The target is a TnsA endonuclease N-terminal domain-containing protein from Photobacterium.

Target sequence: MSYQSQPSGFEYPFEGKKRFYTPDFLVEYVDLTKEYFEVKPSVRAVESEFVQKFNAIKVAVKQQQTSISLITERQIHIQPRLDNAKLLYRYADIQQLNPLQCEIVSFLRRQRLNKISAKVLAIKLNYSQGDVNSNVLALLSAGYIQADILNNKFSDEILLWVD

Starting binder, a nanobody numbered sequentially along its chain: QVQLQESGGGLVQAGGSLRLSCAASGSGFSKYVLDWDRQAPGKQRELVATINSAGRTYYADSVKGRFTISRDNAKNTVYLQMNSLKPEDTAVYYCNASLILGPTSFLDYWGQGTQVTVSS

A model of the two together, with the target as the first chain:
């Protein structure tokens, strides 16, 4: 799974004009499906102008064989994938691997278990859990390693692997 | 360069205790991460416990509170104290020693395993 803040935008027709829309972020899942997200306060999400504009955006996004979802503060029952997307956004600035990131990727490729937790990883590499967690999030964000962040909230117990 | 030999397995009644030992030959033992894995018939090998060179430990949930991993760097030996044994603990137990030398270098050594059988 990977995500991208301010991904490439879409042209859409609205009120007889071409408009350009940039989603707040894009999440690409392990099965290669993509989901765009727009974040809006609930009081603004019901405004007529926004509703009409967002409906036009949904049509344009669907024509590119993808989807867009609206997120407001009222989604307090949001599945773990949205919480994970917020974490990945905070760590989405990896340009080249640092030494710890290289150790993590190399270890996951060579270790004997199919998947190991971030907790086991920190002990085996002898780093703090915080250092491992931040670098795991960066590696997940950039697509170097994998985890099931659709069904599991990120934690020390999340299972990690490489393809 | 490193050879590992497990000992201490055997037959024990449920509720009993066993202590596994794994003696290592060669140098550098104090730098290794040491694991105990187990594999029951028809099941995949699973990590039971880990102890790193700094003495930090991990235990699988199925053994937490009953098993204790420890190391004696002077004797080049890692131990697994297994208390309150259950029939589900029946498996071949394997010792592993690994050393991470850098992003591209990884050394990994295995013992031949020792059988633990827990009867009811």
């Amino acid at each position: 799974m990977s995500y991208q803040s301010q991904p490439s935008g879409f042209e859409y027709p609205f009120e007889g004009k071409k408009r350009f829309y940039t989603p707040d972020f894009l999440v690409e899942y392990v099965d290669l499906t993509k989901e765009y997200f727009e974040v809006k306060p609930s009081v603004r999400a019901v405004e007529s102008e926004f509703v009409q504009k967002f409906n036009a955006i949904k049509v344009a996004v669907k024509q590119q064989q993808t989807s867009i979802s609206l997120i407001t503060e009222r989604q307090i029952h949001i599945q773990p994938r949205l919480d994970n997307a917020k974490l990945l956004y905070r760590y989405a600035d990896i340009q080249q691997l640092n030494p710890l990131q290289c150790e993590i990727v190399s270890f996951l490729r060579r270790q004997r278990l199919n998947k190991i937790s971030a907790k086991v990883l920190a002990i085996k590499l002898n780093y703090s859990q915080g250092d491992v967690n931040s670098n795991v999030l960066a590696l997940l964000s950039a697509g170097y390693i994998q985890a099931d962040i659709l069904n599991n909230k990120f934690s020390d117990e999340i299972l990690l692997w490489v393809d | 360069q490193v050879q590992l030999q497990e000992s201490g397995g055997g037959l024990v009644q449920a509720g009993g205790s066993l202590r596994l030992s794994c003696a290592a030959s060669g140098s550098g033992f104090s730098k290794y991460v040491l694991d105990w894995d187990r594999q029951a018939p028809g099941k995949q090998r699973e990590l039971v416990a880990t102890i790193n060179s700094a003495g930090r430990t991990y235990y699988a949930d199925s053994v937490k509170g009953r098993f204790t991993i420890s190391r004696d760097n002077a004797k080049n030996t890692v131990y697994l104290q297994m208390n309150s044994l259950k029939p589900e603990d029946t498996a071949v137990y394997y010792c592993n020693a690994s050393l991470i030398l850098g992003p591209t270098s990884f050394l990994d050594y295995w013992g031949q395993g020792t059988q633990v059988t827990v009867s009811s």

All structures and effects on binding described here are computed predictions, not laboratory measurements.

## Mutant 1: Ser105 to Asn

If you change Ser105 to Asn in the binder's CDR3 loop, predicted binding stays about the same. Serine only grazes target Arg110, and asparagine finds no lasting partner, so little is lost or gained. The starting design remains the parent, the design on which the next mutant is built.

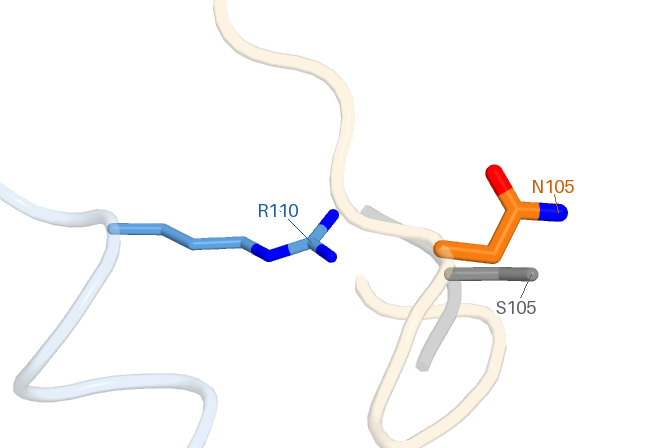
Binder Ser105 to Asn beside target Arg110, with the old side chain gray, the new one orange and the target blue. Only one of the repeated predictions is pictured each time, with dashes for its possible hydrogen bonds; the description keeps to bonds found in a majority of the models.

## Mutant 2: Asn52 to Asp and Tyr58 to Ser

Predicted binding with Asn52 to Asp and Tyr58 to Ser, both in CDR2, worsens sharply. In the parent, Asn52 rests against target Ile123 and hydrogen-bonds to its backbone and to target Asn126, while Tyr58 covers target Lys119 and Val120.

The mutant cannot be placed reliably on the target. Aspartate lacks asparagine's hydrogen-bond donor and serine lacks tyrosine's broad ring, so either substitution could be responsible. Neither is kept.

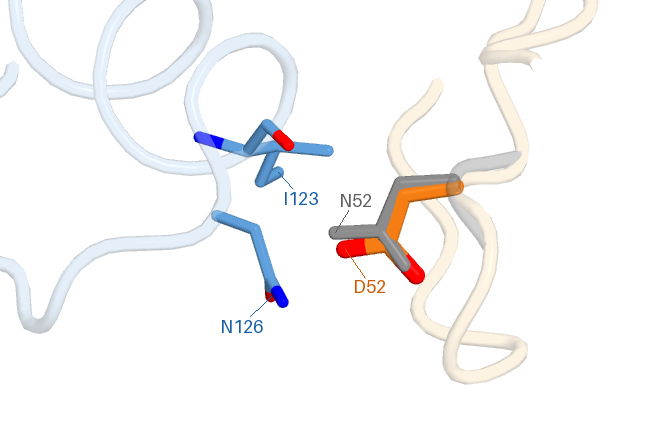
Binder Asn52 to Asp, overlaid on the parent's pose near target Ile123 and Asn126.

## Mutant 3: Ser105 to Asp

If the binder is given Ser105 to Asp, it is expected to bind much as before. A negative charge near target Arg110 might seem useful, but aspartate forms no persistent contact. Being near an opposite charge does not guarantee a salt bridge. The parent keeps its serine.

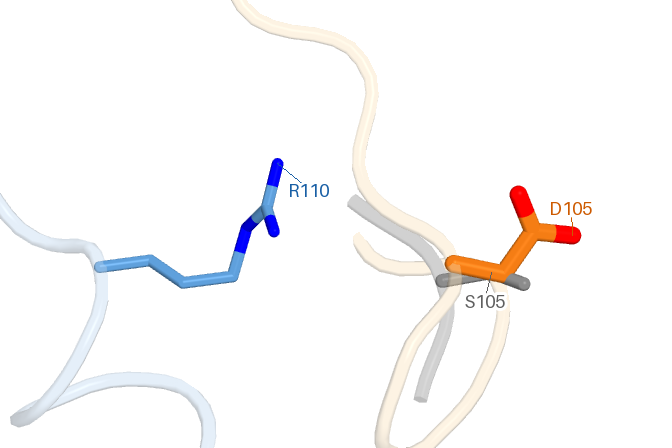
Binder Ser105 to Asp beside target Arg110.

## Mutant 4: Asp35 to Pro

After Asp35 to Pro in CDR1, the modelled interface is plausibly less stable. The parent's aspartate lies against target Arg112 and forms salt bridges with both it and target Lys124. Proline removes that charge and may also distort the backbone, although without a dependable model of the complex these remain inferences. Asp35 stays.

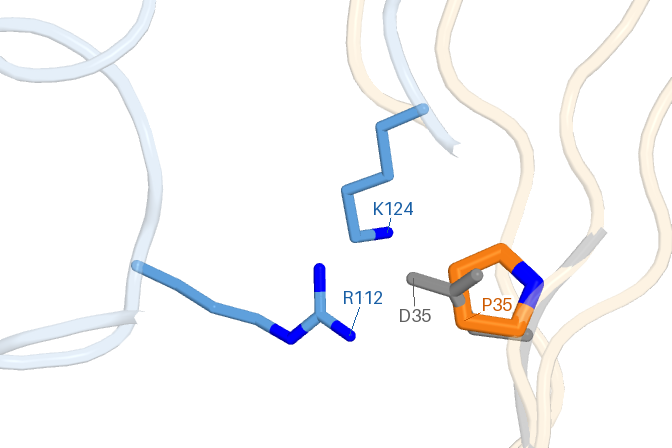
Binder Asp35 to Pro, overlaid on the parent's pose near target Arg112 and Lys124.

## Mutant 5: Tyr58 to Leu

What happens to predicted binding with Tyr58 to Leu is that it falls steeply. No convincing bound arrangement emerges, and the substitution is dropped. Leucine is hydrophobic, but it is shorter than tyrosine and branched instead of flat. The surface formed by target Lys119 and Val120 therefore seems to need a particular shape as well as a nonpolar partner.

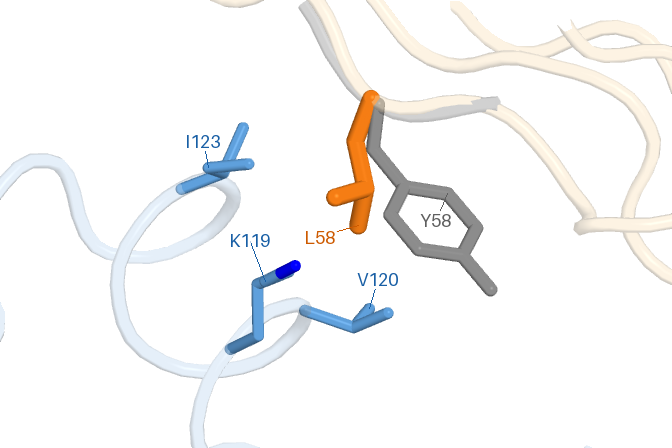
Binder Tyr58 to Leu, overlaid on the parent's pose near target Lys119, Val120 and Ile123.

## Mutant 6: Asp35 to Glu and Pro103 to Ile

Asp35 to Glu with Pro103 to Ile is predicted to make the binder far less potent than the parent. Pro103, in CDR3, sits against target Cys102, and its backbone hydrogen-bonds to target Ser106.

The mutant's placement is uncertain. Glutamate's extra carbon could misalign the salt bridges at binder position 35, or isoleucine could fit poorly at 103. The two effects cannot be separated, and the parent stands.

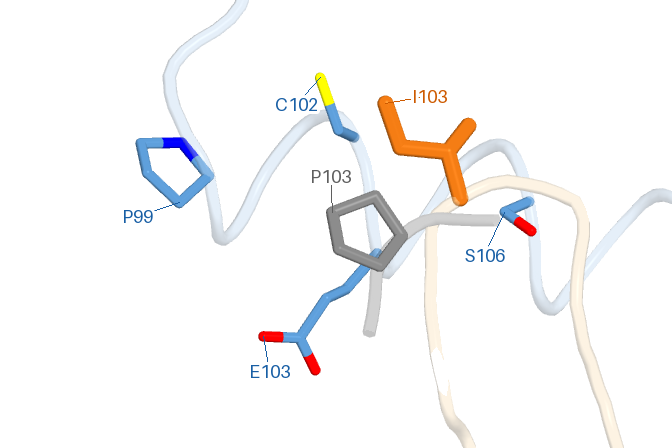
Binder Pro103 to Ile, overlaid on the parent's pose near target Cys102, Glu103 and Ser106.

## Mutant 7: Pro103 to Thr

If you change Pro103 to Thr, predicted binding goes up. Threonine preserves the contact with target Cys102 and the backbone hydrogen bond to target Ser106, and it adds packing against target Glu103. A small polar residue, free of proline's ring, may let the loop settle more closely on this helix. This mutant becomes the parent.

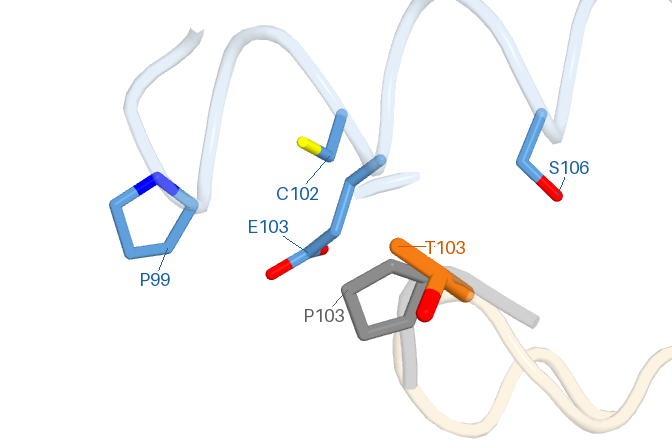
Binder Pro103 to Thr with target Pro99, Cys102, Glu103 and Ser106.

## Mutant 8: Thr103 to Arg

Computed binding with Thr103 to Arg worsens. Arginine still touches target Cys102 but loses the packing against target Glu103 and the hydrogen bond to target Ser106. No salt bridge to the glutamate compensates. The long side chain probably cannot sit as snugly as threonine, which is retained.

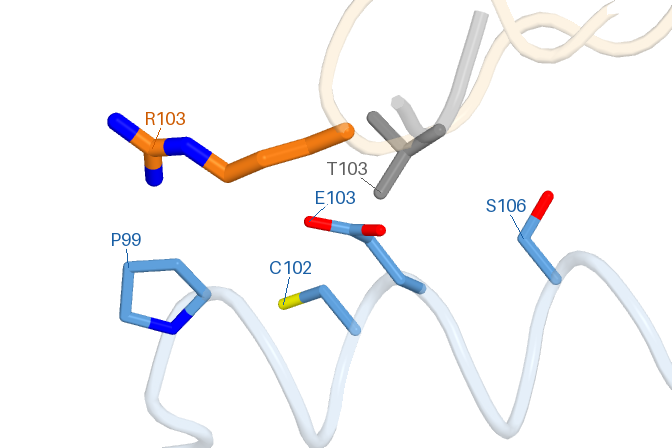
Binder Thr103 to Arg with target Pro99, Cys102, Glu103 and Ser106.

## Mutant 9: Arg56 to Met and Tyr58 to Trp

Given Arg56 to Met and Tyr58 to Trp in CDR2, the binder is expected to bind far worse. Arg56 lies along target Ile123 and hydrogen-bonds to the target's Asn126 and Tyr127 backbone. Methionine loses both bonds and only brushes the isoleucine.

Other changes look favorable: tryptophan covers target Lys119, Val120 and Ile123, binder Ser53 gains a hydrogen bond to target Asn126, and binder Lys64 is no longer close to the like charge of target Lys119. Losing the arginine may outweigh all this, but tryptophan's bulk could also be at fault. Both substitutions are discarded.

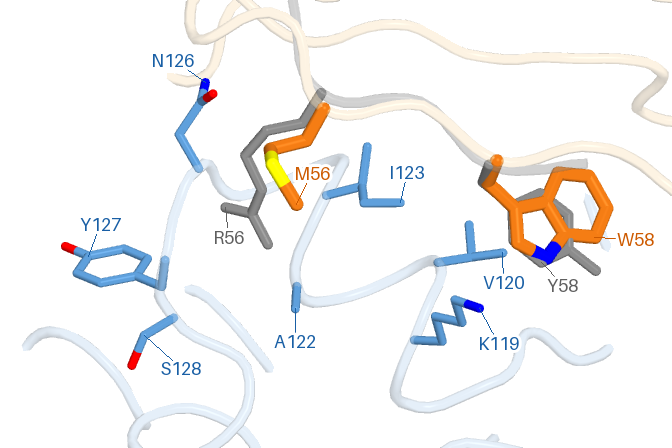
Binder Arg56 to Met and Tyr58 to Trp with target Lys119, Val120, Ile123, Asn126 and Tyr127.

## Mutant 10: Phe106 to Glu

The predicted interface after Phe106 to Glu in CDR3 is plausibly less stable. Phenylalanine packs against target Phe107 and Arg110. Glutamate keeps the arginine contact and adds a salt bridge to it, but gives up the aromatic neighbor. An ion pair must compete with water, and here it apparently does not repay the lost hydrophobic packing. The parent keeps Phe106.

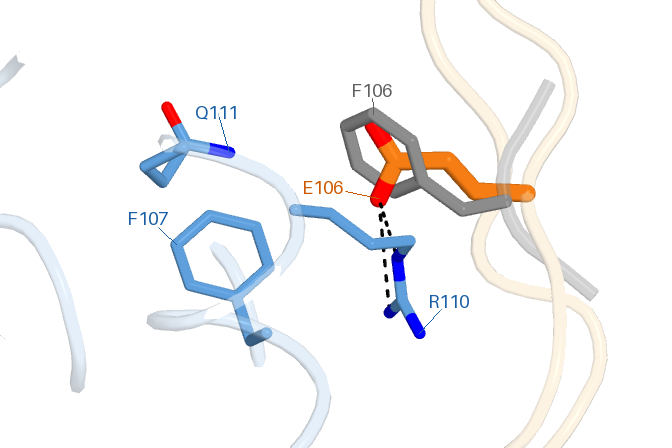
Binder Phe106 to Glu with target Phe107, Arg110 and Gln111.

## Mutant 11: Gly102 to Ser

With Gly102 to Ser in CDR3, predicted binding goes down. Glycine scarcely reaches target Glu103. Serine gains a backbone hydrogen bond to target Arg110, but binder Ile100 loses contact with target Leu125. Glycine permits backbone shapes that other residues find costly, so replacing it may strain the loop. The substitution is not kept.

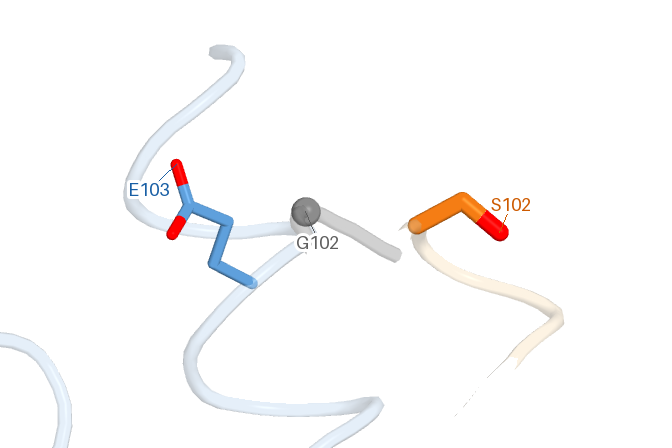
Binder Gly102 to Ser beside target Glu103.

## Mutant 12: Thr50 to Asp and Phe106 to Tyr

Thr50 to Asp with Phe106 to Tyr is predicted to leave the binder much less potent than the parent. Thr50, in CDR2, lightly touches target Ile123 and Lys124. Aspartate could bury a charge there, while tyrosine's hydroxyl could crowd target Phe107 or Arg110. With two substitutions and no trustworthy pose, the cause stays open. Neither goes forward.

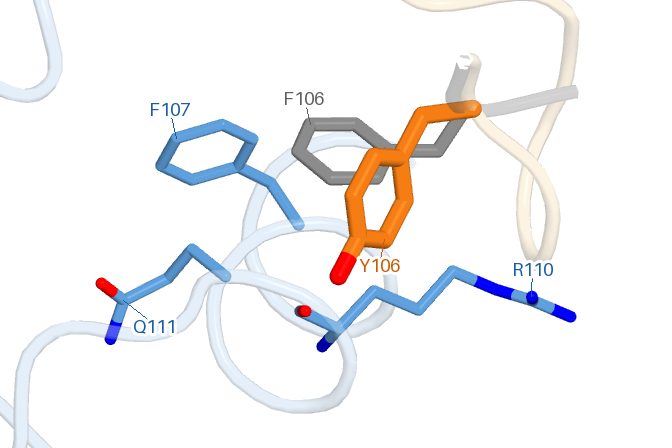
Binder Phe106 to Tyr, overlaid on the parent's pose near target Phe107, Arg110 and Gln111.

## Mutant 13: Asn96 to Val and Asp108 to Glu

If you change Asn96 to Val and Asp108 to Glu in CDR3, predicted binding rises. Previously, Asn96 has no stable target contact and Asp108 only skims target Arg112. Now both new residues pack against that arginine, as does binder Asp35, and Glu108 forms a salt bridge with it. Binder Ile100 loses its contact with target Leu125, evidently a tolerable loss here.

Glutamate's longer reach and valine's nonpolar surface plausibly suit arginine's charged tip and hydrocarbon stem, though neither can be credited alone. This mutant becomes the parent.

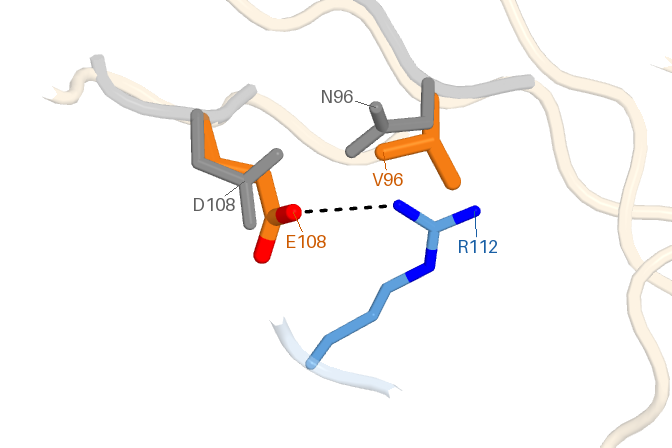
Binder Asn96 to Val and Asp108 to Glu with target Arg112.

## Mutant 14: Ser98 to Arg

Modelled binding with Ser98 to Arg in CDR3 worsens greatly. The small serine makes only glancing contact with target Arg112. Arginine would bring bulk and positive charge beside that residue, so crowding and repulsion are reasonable suspects, although no reliable pose confirms them. The parent keeps Ser98.

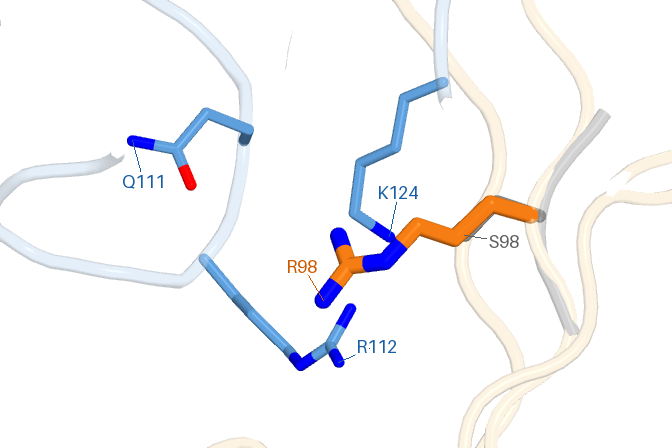
Binder Ser98 to Arg, overlaid on the parent's pose near target Gln111, Arg112 and Lys124.

## Mutant 15: Val33 to Tyr

If the binder is given Val33 to Tyr in CDR1, it is expected to bind much more weakly. Both residues pack against target Lys124, but in the mutant binder Thr103 loses contact with target Cys102. The larger ring may shift the binder, yet the contacts do not fully explain so large a decline. Val33 stays.

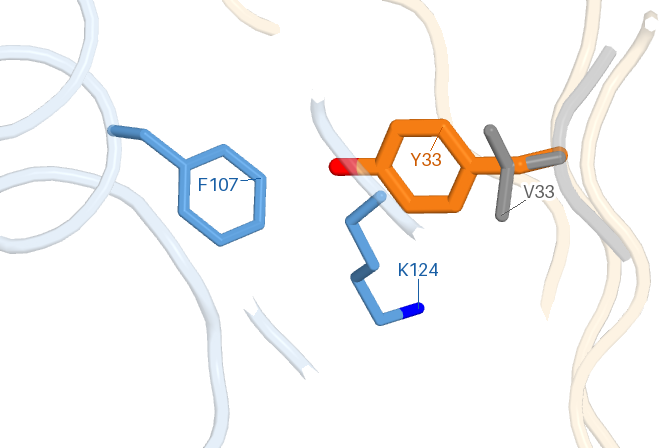
Binder Val33 to Tyr with target Phe107 and Lys124.

## The final design

The best design carries Pro103 to Thr, Asn96 to Val and Asp108 to Glu. It is predicted to bind far better than the starting design, with moderate confidence in the modelled interface.

Final sequence: QVQLQESGGGLVQAGGSLRLSCAASGSGFSKYVLDWDRQAPGKQRELVATINSAGRTYYADSVKGRFTISRDNAKNTVYLQMNSLKPEDTAVYYCVASLILGTTSFLEYWGQGTQVTVSS

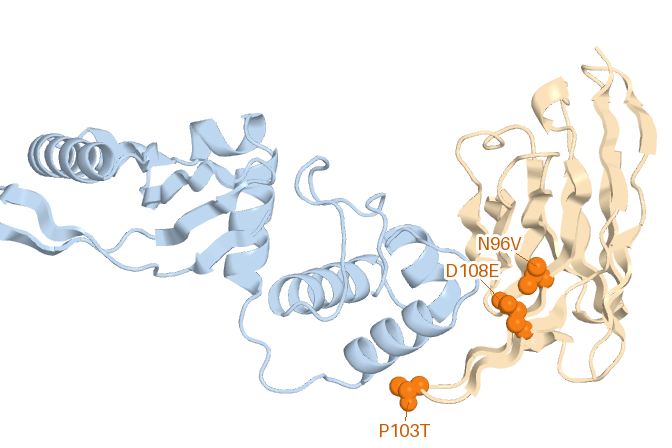
The final complex, with the target pale blue, the binder pale orange and the substituted side chains as orange spheres.

## What this target wants

The predictions favor surrounding target Arg112 with acidic and nonpolar side chains. Binder Asp35, Glu108 and framework Asp37 supply salt bridges, while Val96 and framework Trp110 supply packing. Binder Asp35 also pairs with target Lys124, against which the compact binder Val33 rests.

Along target Lys119 to Tyr127, they favor keeping the binder's Asn52 and Arg56 for hydrogen bonds, and its Tyr58 and Leu47 for packing. Against the helix spanning target Cys102 to Arg110, they favor the binder's flexible Gly102, small polar Thr103, hydrophobic Ile100 and aromatic Phe106. Binder position 105 accepts serine, asparagine or aspartate about equally.

On the binder, the predictions argue against proline at 35, leucine at 58, arginine at 98 or 103, and tyrosine at 33. They also disfavor giving up Gly102 or Phe106 for a new polar contact.